# Side-chain swaps in an antibody Fv against an Arthrobacter acyl-CoA thioesterase

The starting design is an antibody Fv modelled against several loops and adjoining strands of an acyl-CoA thioesterase from Arthrobacter.

Target sequence: MTSPTADLQLDSVADRLRHRYQFDESSKNLGIEFVEASEGRVVMSLAVQDTMLNGHRILHGGYLFTLGDTCFAFVCESVGHPSVSRQAEITYIAPGAANSTLIATGVERTRFGRNNIVDVTIHDETGTHLAEMRVFGVITSGK

Starting design: VH: QVQLVQSGAEVKKPGASVKVSCKASGYTDPFYAIHWVRQAPGQGLEWMGYISMQGIGTKYNEKFRGKATMTSDTSASTAYMELSSLRSDDTAVYYCARSFSDNRAFDYWGQGTTVTVSS VL: DIVMTQSPSTLSASVGDRVTITCKASQDILGFLAWYQQKPGKAPKLLISDADSLESGVPSRFSGSGSGTEFTLTISSLQPDDFATYFCQQVIDPLRTFGQGTKLEIK

Structure prediction before any mutation:
Amino acid sequence: MTSPTADLQLDSVADRLRHRYQFDESSKNLGIEFVEASEGRVVMSLAVQDTMLNGHRILHGGYLFTLGDTCFAFVCESVGHPSVSRQAEITYIAPGAANSTLIATGVERTRFGRNNIVDVTIHDETGTHLAEMRVFGVITSGK
Amino acid sequence: QVQLVQSGAEVKKPGASVKVSCKASGYTDPFYAIHWVRQAPGQGLEWMGYISMQGIGTKYNEKFRGKATMTSDTSASTAYMELSSLRSDDTAVYYCARSFSDNRAFDYWGQGTTVTVSS
Amino acid sequence: DIVMTQSPSTLSASVGDRVTITCKASQDILGFLAWYQQKPGKAPKLLISDADSLESGVPSRFSGSGSGTEFTLTISSLQPDDFATYFCQQVIDPLRTFGQGTKLEIK
Repeated sequence: MTSPTADLQLDSVADRLRHRYQFDESSKNLGIEFVEASEGRVVMSLAVQDTMLNGHRILHGGYLFTLGDTCFAFVCESVGHPSVSRQAEITYIAPGAANSTLIATGVERTRFGRNNIVDVTIHDETGTHLAEMRVFGVITSGK
Repeated sequence: QVQLVQSGAEVKKPGASVKVSCKASGYTDPFYAIHWVRQAPGQGLEWMGYISMQGIGTKYNEKFRGKATMTSDTSASTAYMELSSLRSDDTAVYYCARSFSDNRAFDYWGQGTTVTVSS
Repeated sequence: DIVMTQSPSTLSASVGDRVTITCKASQDILGFLAWYQQKPGKAPKLLISDADSLESGVPSRFSGSGSGTEFTLTISSLQPDDFATYFCQQVIDPLRTFGQGTKLEIK
């Protein structure tokens, strides 16, 4: 029934991502959490804390970037191709609000050679469109 | 076209409870919230709270905490608001609303549900 | 909570008049303000978002202005269809608050 290699594998995409997440101190410190995960598609959330706001009580855009880049990383994990970011483009559409929860949906667009492109869309929990992001990654070989 | 359709008018006695529904129809978006707004007879609009249809967050105006309970059935695209321990001053029209734009304004409103609490 | 205060509470005017309704916020809300029109027995209708952006289908005689803590809604030439109650709303915080309303009545 089982084999030595089967004993070393995770049972599902979501289980592998949760295992990897346990060692992600940045995400744990910020409170970035999974909402959904499947192969090539990951949804993550971040509850906005007061320490993330500027003097007008608007979310610093850097937290949208951090959430999107984190989501990119887990999309890459979900398809078995751990990657590092080479380049990212973000468009800030609307400011994030105090007392809100950000929701990032990341989807792998394409893979070519050792490269990939992942698109991340960020809304808040009320449906406000906050940002669009494209991340160009490099697959780390066998690492 | 998105529509919000609410359940019908209710007449209740003091001490009872009532559950108002708000069903979204049209294009489906998994990340949205339904807001609830109260308007007592001859009065202004009072924001009561919202529930995220993804199940991620629920926020209440503190005035209505303990009076209102917001729930949802995401698979049916339906939000619910239950009012407990009804009093005559809970008599009002209750609206649901949502925003589709990045400006956060409520561009879609339900038709309203009149709740009348009378002895 | 962010308190929104409208003035006047009631405004009497004639067809053709220019009317102005003001809305003040208890703290800086930048430009995150919406205006709604409500007729008796009907749900509110969004007129203006972002303090000054007219919604599709809203007549050009409606305009909004302001930023920070003070905002105005102006109707340049009042029409019979404009007699209604008007509400402002801050949308900077997910915890929304409305102004108390301004009833615009025919003189």

All structures and outcomes here are computed, and none has been tested by experiment. Binder residues are marked HC (heavy chain) or LC (light chain) and numbered sequentially along each chain.

The heavy chain surrounds a target loop: HC Y50 and HC S52 hydrogen-bond to target E125, while HC A33 lies against target T126. HC F31 and HC I56 cover a largely nonpolar patch around target I103, and HC R104 reaches the backbone of target P95. The light chain meets the target loops carrying H56 and P95 to N99.

## HC S52N

HC S52N leaves predicted binding about the same. Asparagine keeps serine's hydrogen bond to the backbone of target E125, though it loses the packing there. Either small polar residue seems adequate, and the start remains the current lead.

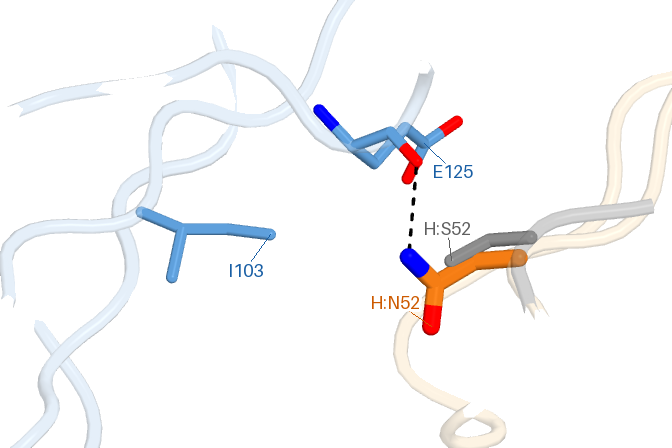
HC S52N beside target I103 and E125, with the old side chain gray, the new one orange and target residues blue. Only one of the repeated predictions is pictured each time, with dashes for its possible hydrogen bonds; a bond that most other predictions lack is treated as absent in the text.

## HC I56R

The HC I56R variant is predicted to bind more weakly. Isoleucine rests on target V35, T101 and I103, whereas the arginine variant cannot be placed reliably. A charged group probably suits this mostly nonpolar surface poorly.

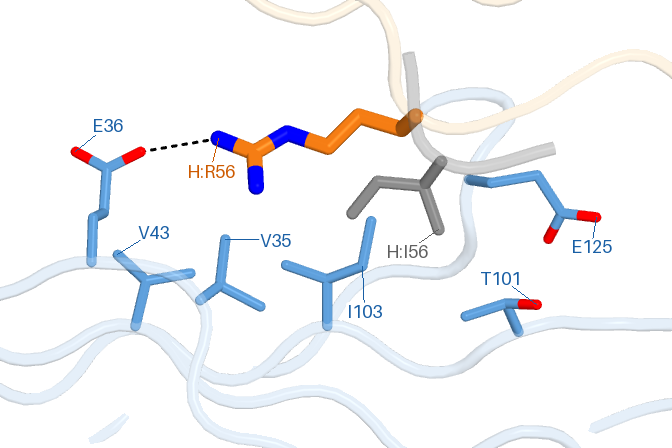
HC I56R with target V35, T101 and I103.

## HC R104N

HC R104N is expected to hurt badly. Arginine hydrogen-bonds to the backbone of target P95 and leans on target T128. Asparagine may be too short to reach that backbone, though the variant has no dependable pose to inspect.

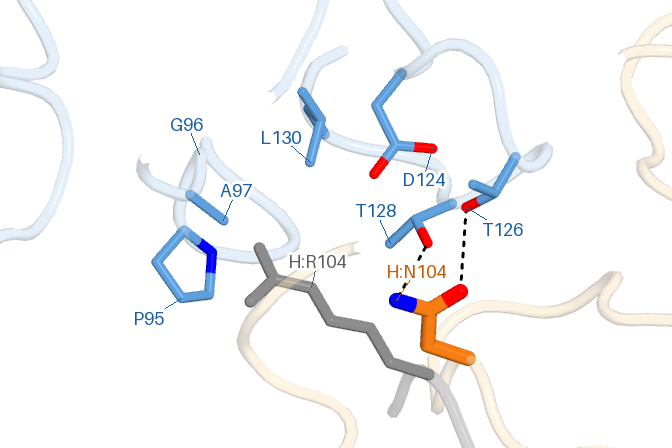
HC R104N near target P95, A97 and T128.

## HC A33V

With HC A33V, predicted binding is far weaker. Alanine fits against target T126, and their backbones share a hydrogen bond. The valine variant's placement is uncertain, but a branched side chain plausibly crowds such a close approach.

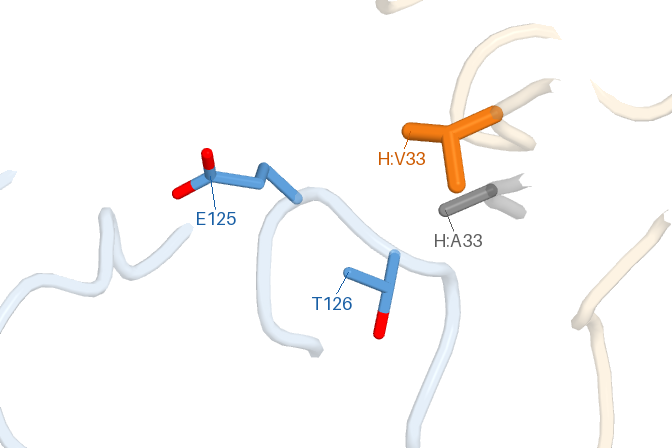
HC A33V beside target E125 and T126.

## HC I56F

The HC I56F variant is predicted to bind more tightly and becomes the current lead. The ring keeps contact with target V35 and I103 and trades target T101 for E125. A broader nonpolar face may cover these strands better, even though HC S52 loses its hydrogen bond.

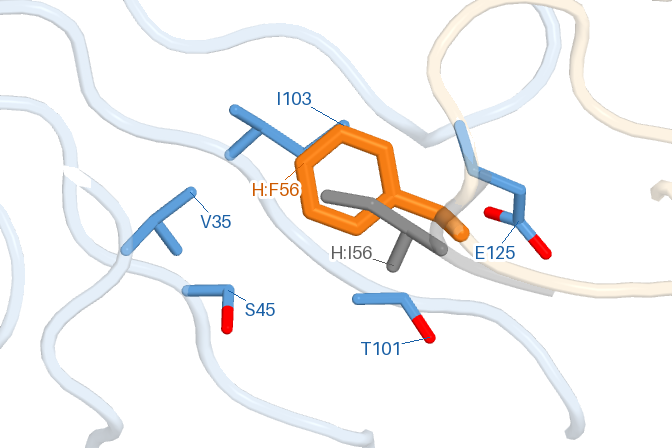
HC I56F with target V35, T101, I103 and E125.

## HC D102R

HC D102R makes little predicted difference and is not kept. Aspartate only grazes target H129, while arginine reaches target I93. The backbone bond between HC A33 and target T126, absent in the current lead, returns, but HC S52 stops packing against target E125. Charge seems unimportant at this position.

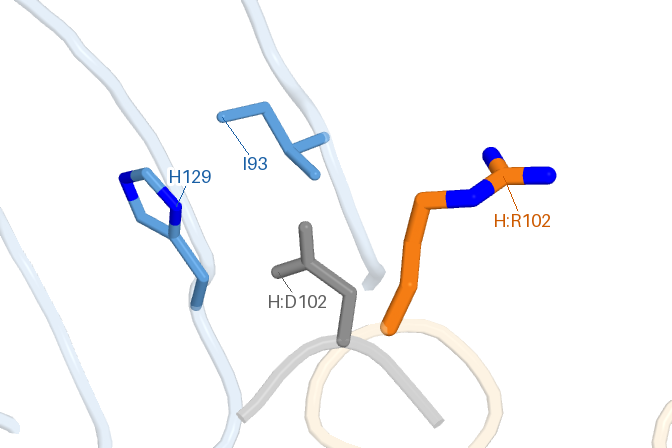
HC D102R near target I93 and H129.

## HC A33N with LC D93L

Together, HC A33N and LC D93L are expected to hurt severely. In the current lead, the alanine touches target T126 and the aspartate skims target A97 to N99. The variant yields no trustworthy pose. Crowding at HC 33 would fit the valine result, but the two swaps cannot be separated.

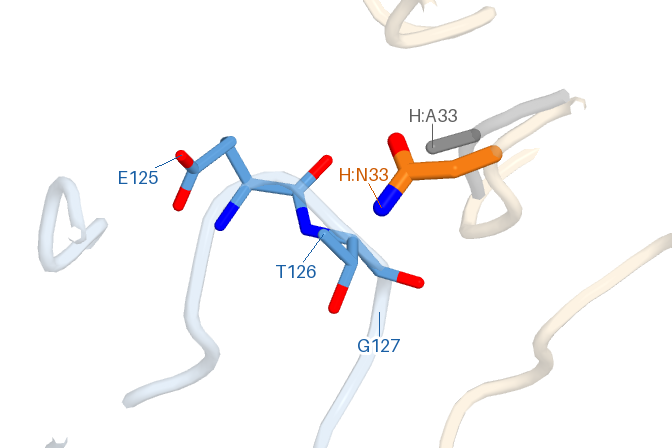
HC A33N, overlaid on the earlier design's pose, with target E125, T126 and G127.

## HC S101Y

The HC S101Y variant is predicted to bind more weakly. Both residues make the same backbone hydrogen bond with target H129, and HC S52 even regains its bond to target E125. The contacts do not explain the loss.

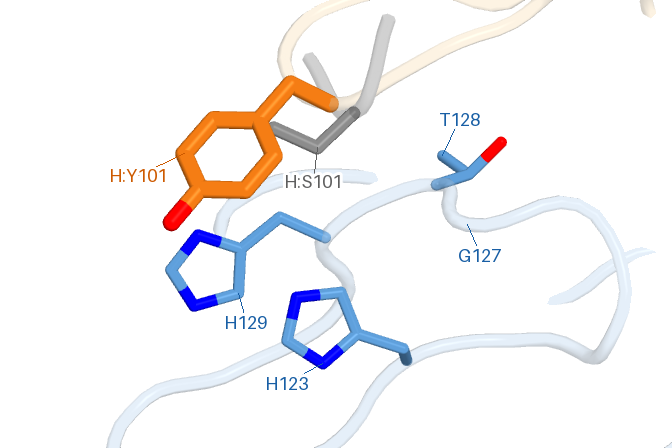
HC S101Y beside target H123, T128 and H129.

## HC R104T

HC R104T sharply weakens predicted binding, leaving no reliable pose. Like asparagine, threonine is short and uncharged, so it probably cannot replace arginine's bond to the backbone of target P95.

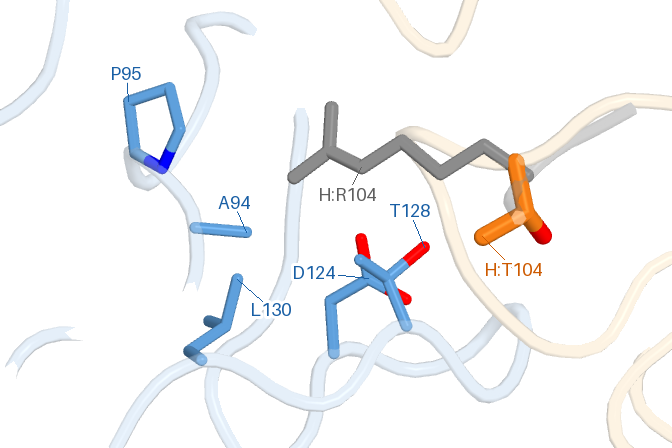
HC R104T, overlaid on the earlier design's pose, near target P95 and T128.

## HC A33T with LC L95S

The variant combining HC A33T and LC L95S is predicted to bind far more weakly. Alanine sits against target T126 and leucine against target N99, but their replacements cannot be located with confidence. Threonine branches like valine and may be too bulky, while serine offers less packing surface than leucine. Either swap could be responsible.

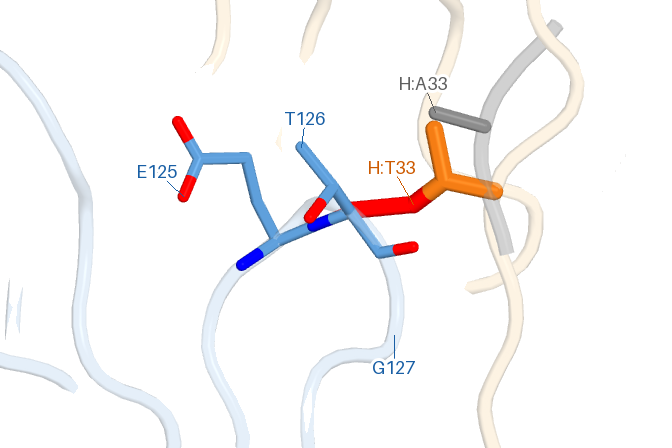
HC A33T beside target E125, T126 and G127.

## LC P94A

LC P94A is expected to help, and it joins HC I56F in the current lead. Proline rests on target A97. Alanine instead forms a backbone hydrogen bond with target A98 and packs against target N99 and S100. Unlike proline, alanine has a backbone NH to donate, a likely reason for the gain.

The heavy chain's contacts shift too. HC S52 bonds to target E125, HC K59 bonds to target T101, and HC F31 trades target I103 for G127. HC F56 leaves target V35, and HC S101 loses its bond to target H129.

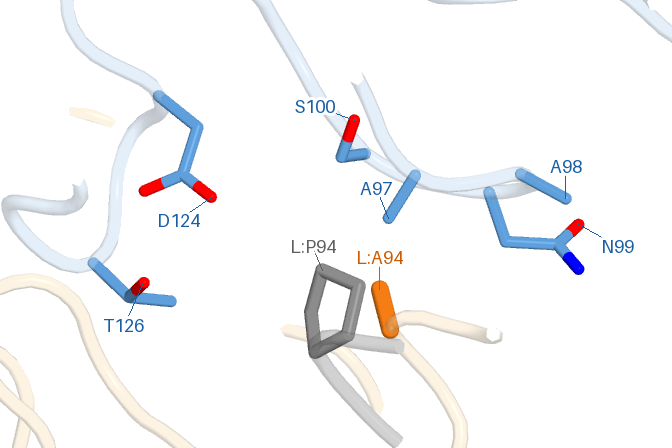
LC P94A with target A97, A98, N99 and S100.

## HC R104N in the new background

Made in this current lead, HC R104N is again expected to hurt, though less severely. Arginine bonds to the backbone of target P95 and now rests on target A97. Asparagine gives up both for a hydrogen bond to target T128, apparently an inadequate substitute.

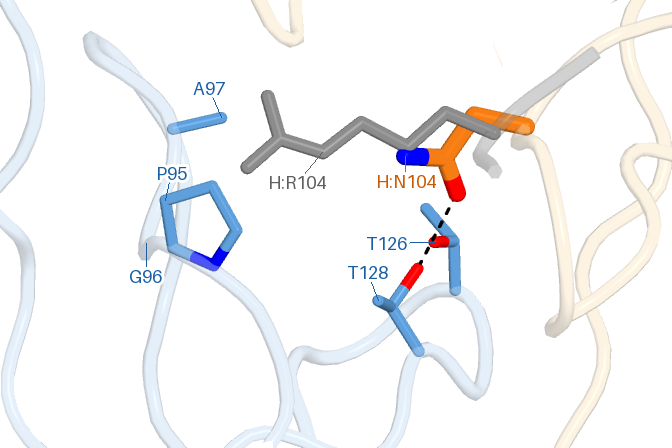
HC R104N with target P95, A97 and T128.

## HC R104M with LC D28S

Pairing HC R104M with LC D28S weakens predicted binding. Methionine lies against target T128, but its side chain has no donor to replace arginine's bond to target P95. Serine only brushes target H56, where aspartate makes a hydrogen bond. Each swap removes a polar contact, so the cost cannot be assigned to one.

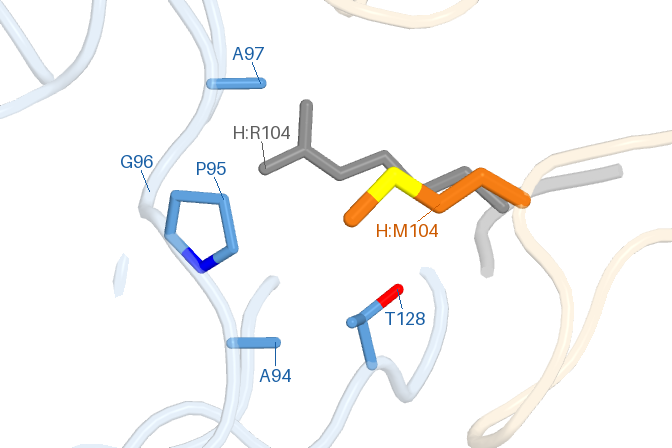
HC R104M near target P95, A97 and T128.

## HC F31I with HC S52N

The variant with HC F31I and HC S52N is predicted to bind more tightly, and both swaps enter the current lead. Phenylalanine touches target H123 and G127, whereas isoleucine settles on target I103 and E125. Asparagine preserves serine's hydrogen bond and packing at target E125, and HC F56 regains target V35.

Better coverage of the nonpolar patch may explain the gain. HC S52N alone is neutral in the starting design, but the background differs here, so the credit belongs to the pair.

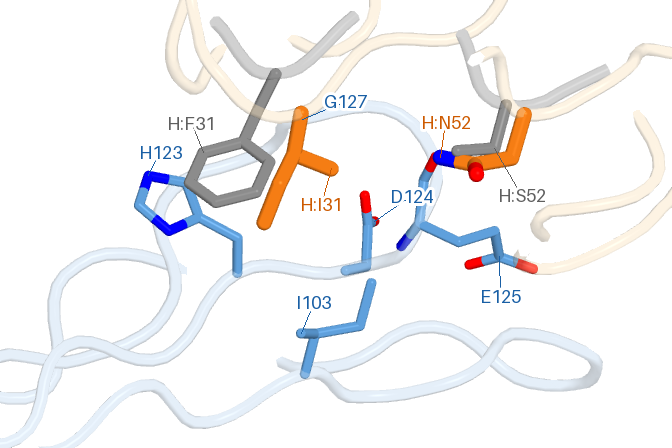
HC F31I and HC S52N with target I103, H123, E125 and G127.

## HC Y50R

HC Y50R is expected to hurt. Tyrosine hydrogen-bonds to target E125 and packs against both it and T126. Arginine forms a salt bridge with target E125 but loses the T126 contact, and HC K59 loses its own salt bridge to that glutamate. The new charge pair seems merely to displace an existing one.

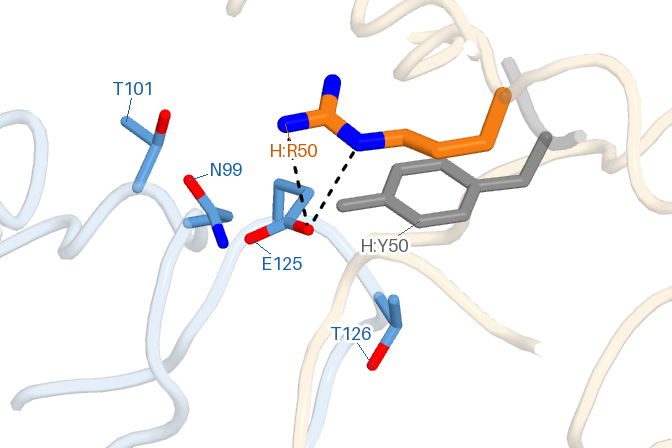
HC Y50R beside target E125 and T126.

## HC Y32K

With HC Y32K, the design is predicted to bind more weakly. Tyrosine makes only glancing contact with target E125 to G127. Lysine lies against target T126 and G127, but neighbouring HC I31 loses target I103 and E125. That disturbance may outweigh the added contact.

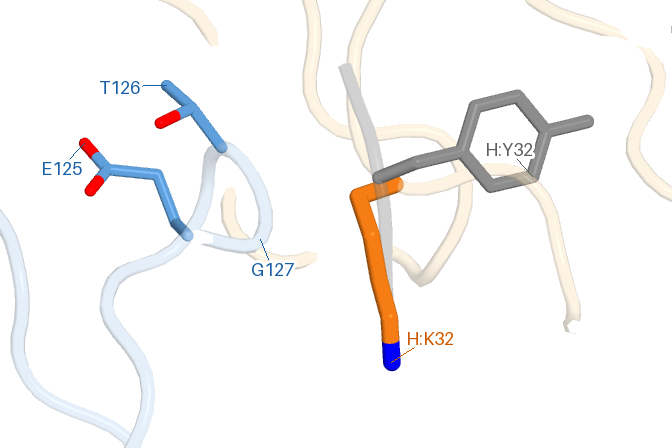
HC Y32K with target E125, T126 and G127.

## HC D102Y

HC D102Y leaves predicted binding essentially unchanged and is not carried forward. Aspartate scarcely reaches target H129, and tyrosine finds no consistent partner. As with arginine here, the result suggests a position at the margin of the interface.

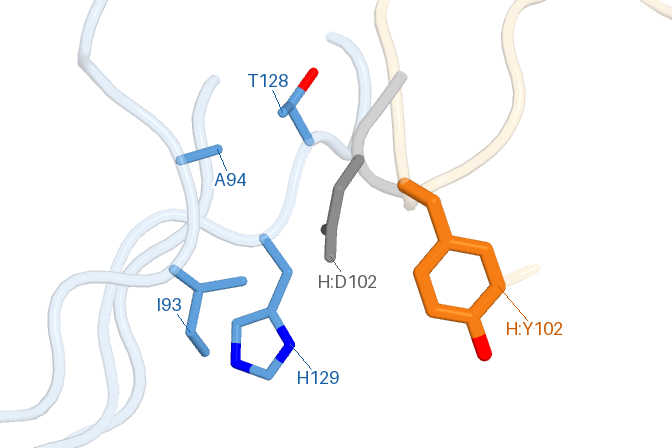
HC D102Y near target I93, T128 and H129.

## HC F31I, HC S52N, HC I56F and LC P94A together

The best design of the series carries these four swaps. It is predicted to bind far more tightly than the start, and its interface is modelled with confidence.

Final design: VH: QVQLVQSGAEVKKPGASVKVSCKASGYTDPIYAIHWVRQAPGQGLEWMGYINMQGFGTKYNEKFRGKATMTSDTSASTAYMELSSLRSDDTAVYYCARSFSDNRAFDYWGQGTTVTVSS VL: DIVMTQSPSTLSASVGDRVTITCKASQDILGFLAWYQQKPGKAPKLLISDADSLESGVPSRFSGSGSGTEFTLTISSLQPDDFATYFCQQVIDALRTFGQGTKLEIK

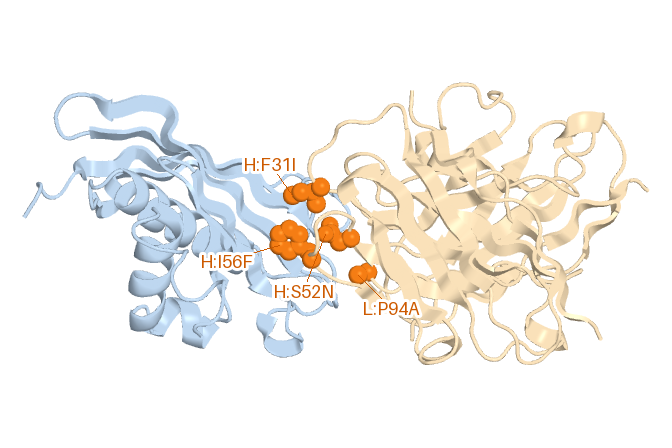
The final complex, with the target pale blue, the binder pale orange and the side chains that differ from the start as orange spheres.

## What the predictions favor against this target

Over the strands bearing target V35 and I103, the predictions favor nonpolar side chains: phenylalanine at HC 56, with isoleucine at HC 31 in the best design. Target E125 is held by hydrogen bonds from HC Y50 and a small polar residue at HC 52, plus a salt bridge from HC K59. Beside target T126, HC 33 is best left as alanine, since every variant with a larger residue there fares far worse.

Along target P95 to S100, the predictions favor hydrogen bonds to the backbone, made by the long arginine at HC 104 and by alanine in place of proline at LC 94. LC D28 bonds to target H56, and LC D93 and LC L95 meet target N99, though no variant isolates their value.

The swaps to avoid are arginine at HC 50 or HC 56, lysine at HC 32, tyrosine at HC 101, and shorter or nonpolar replacements for HC R104. HC 102 tolerates quite different side chains, with no predicted gain from those tried.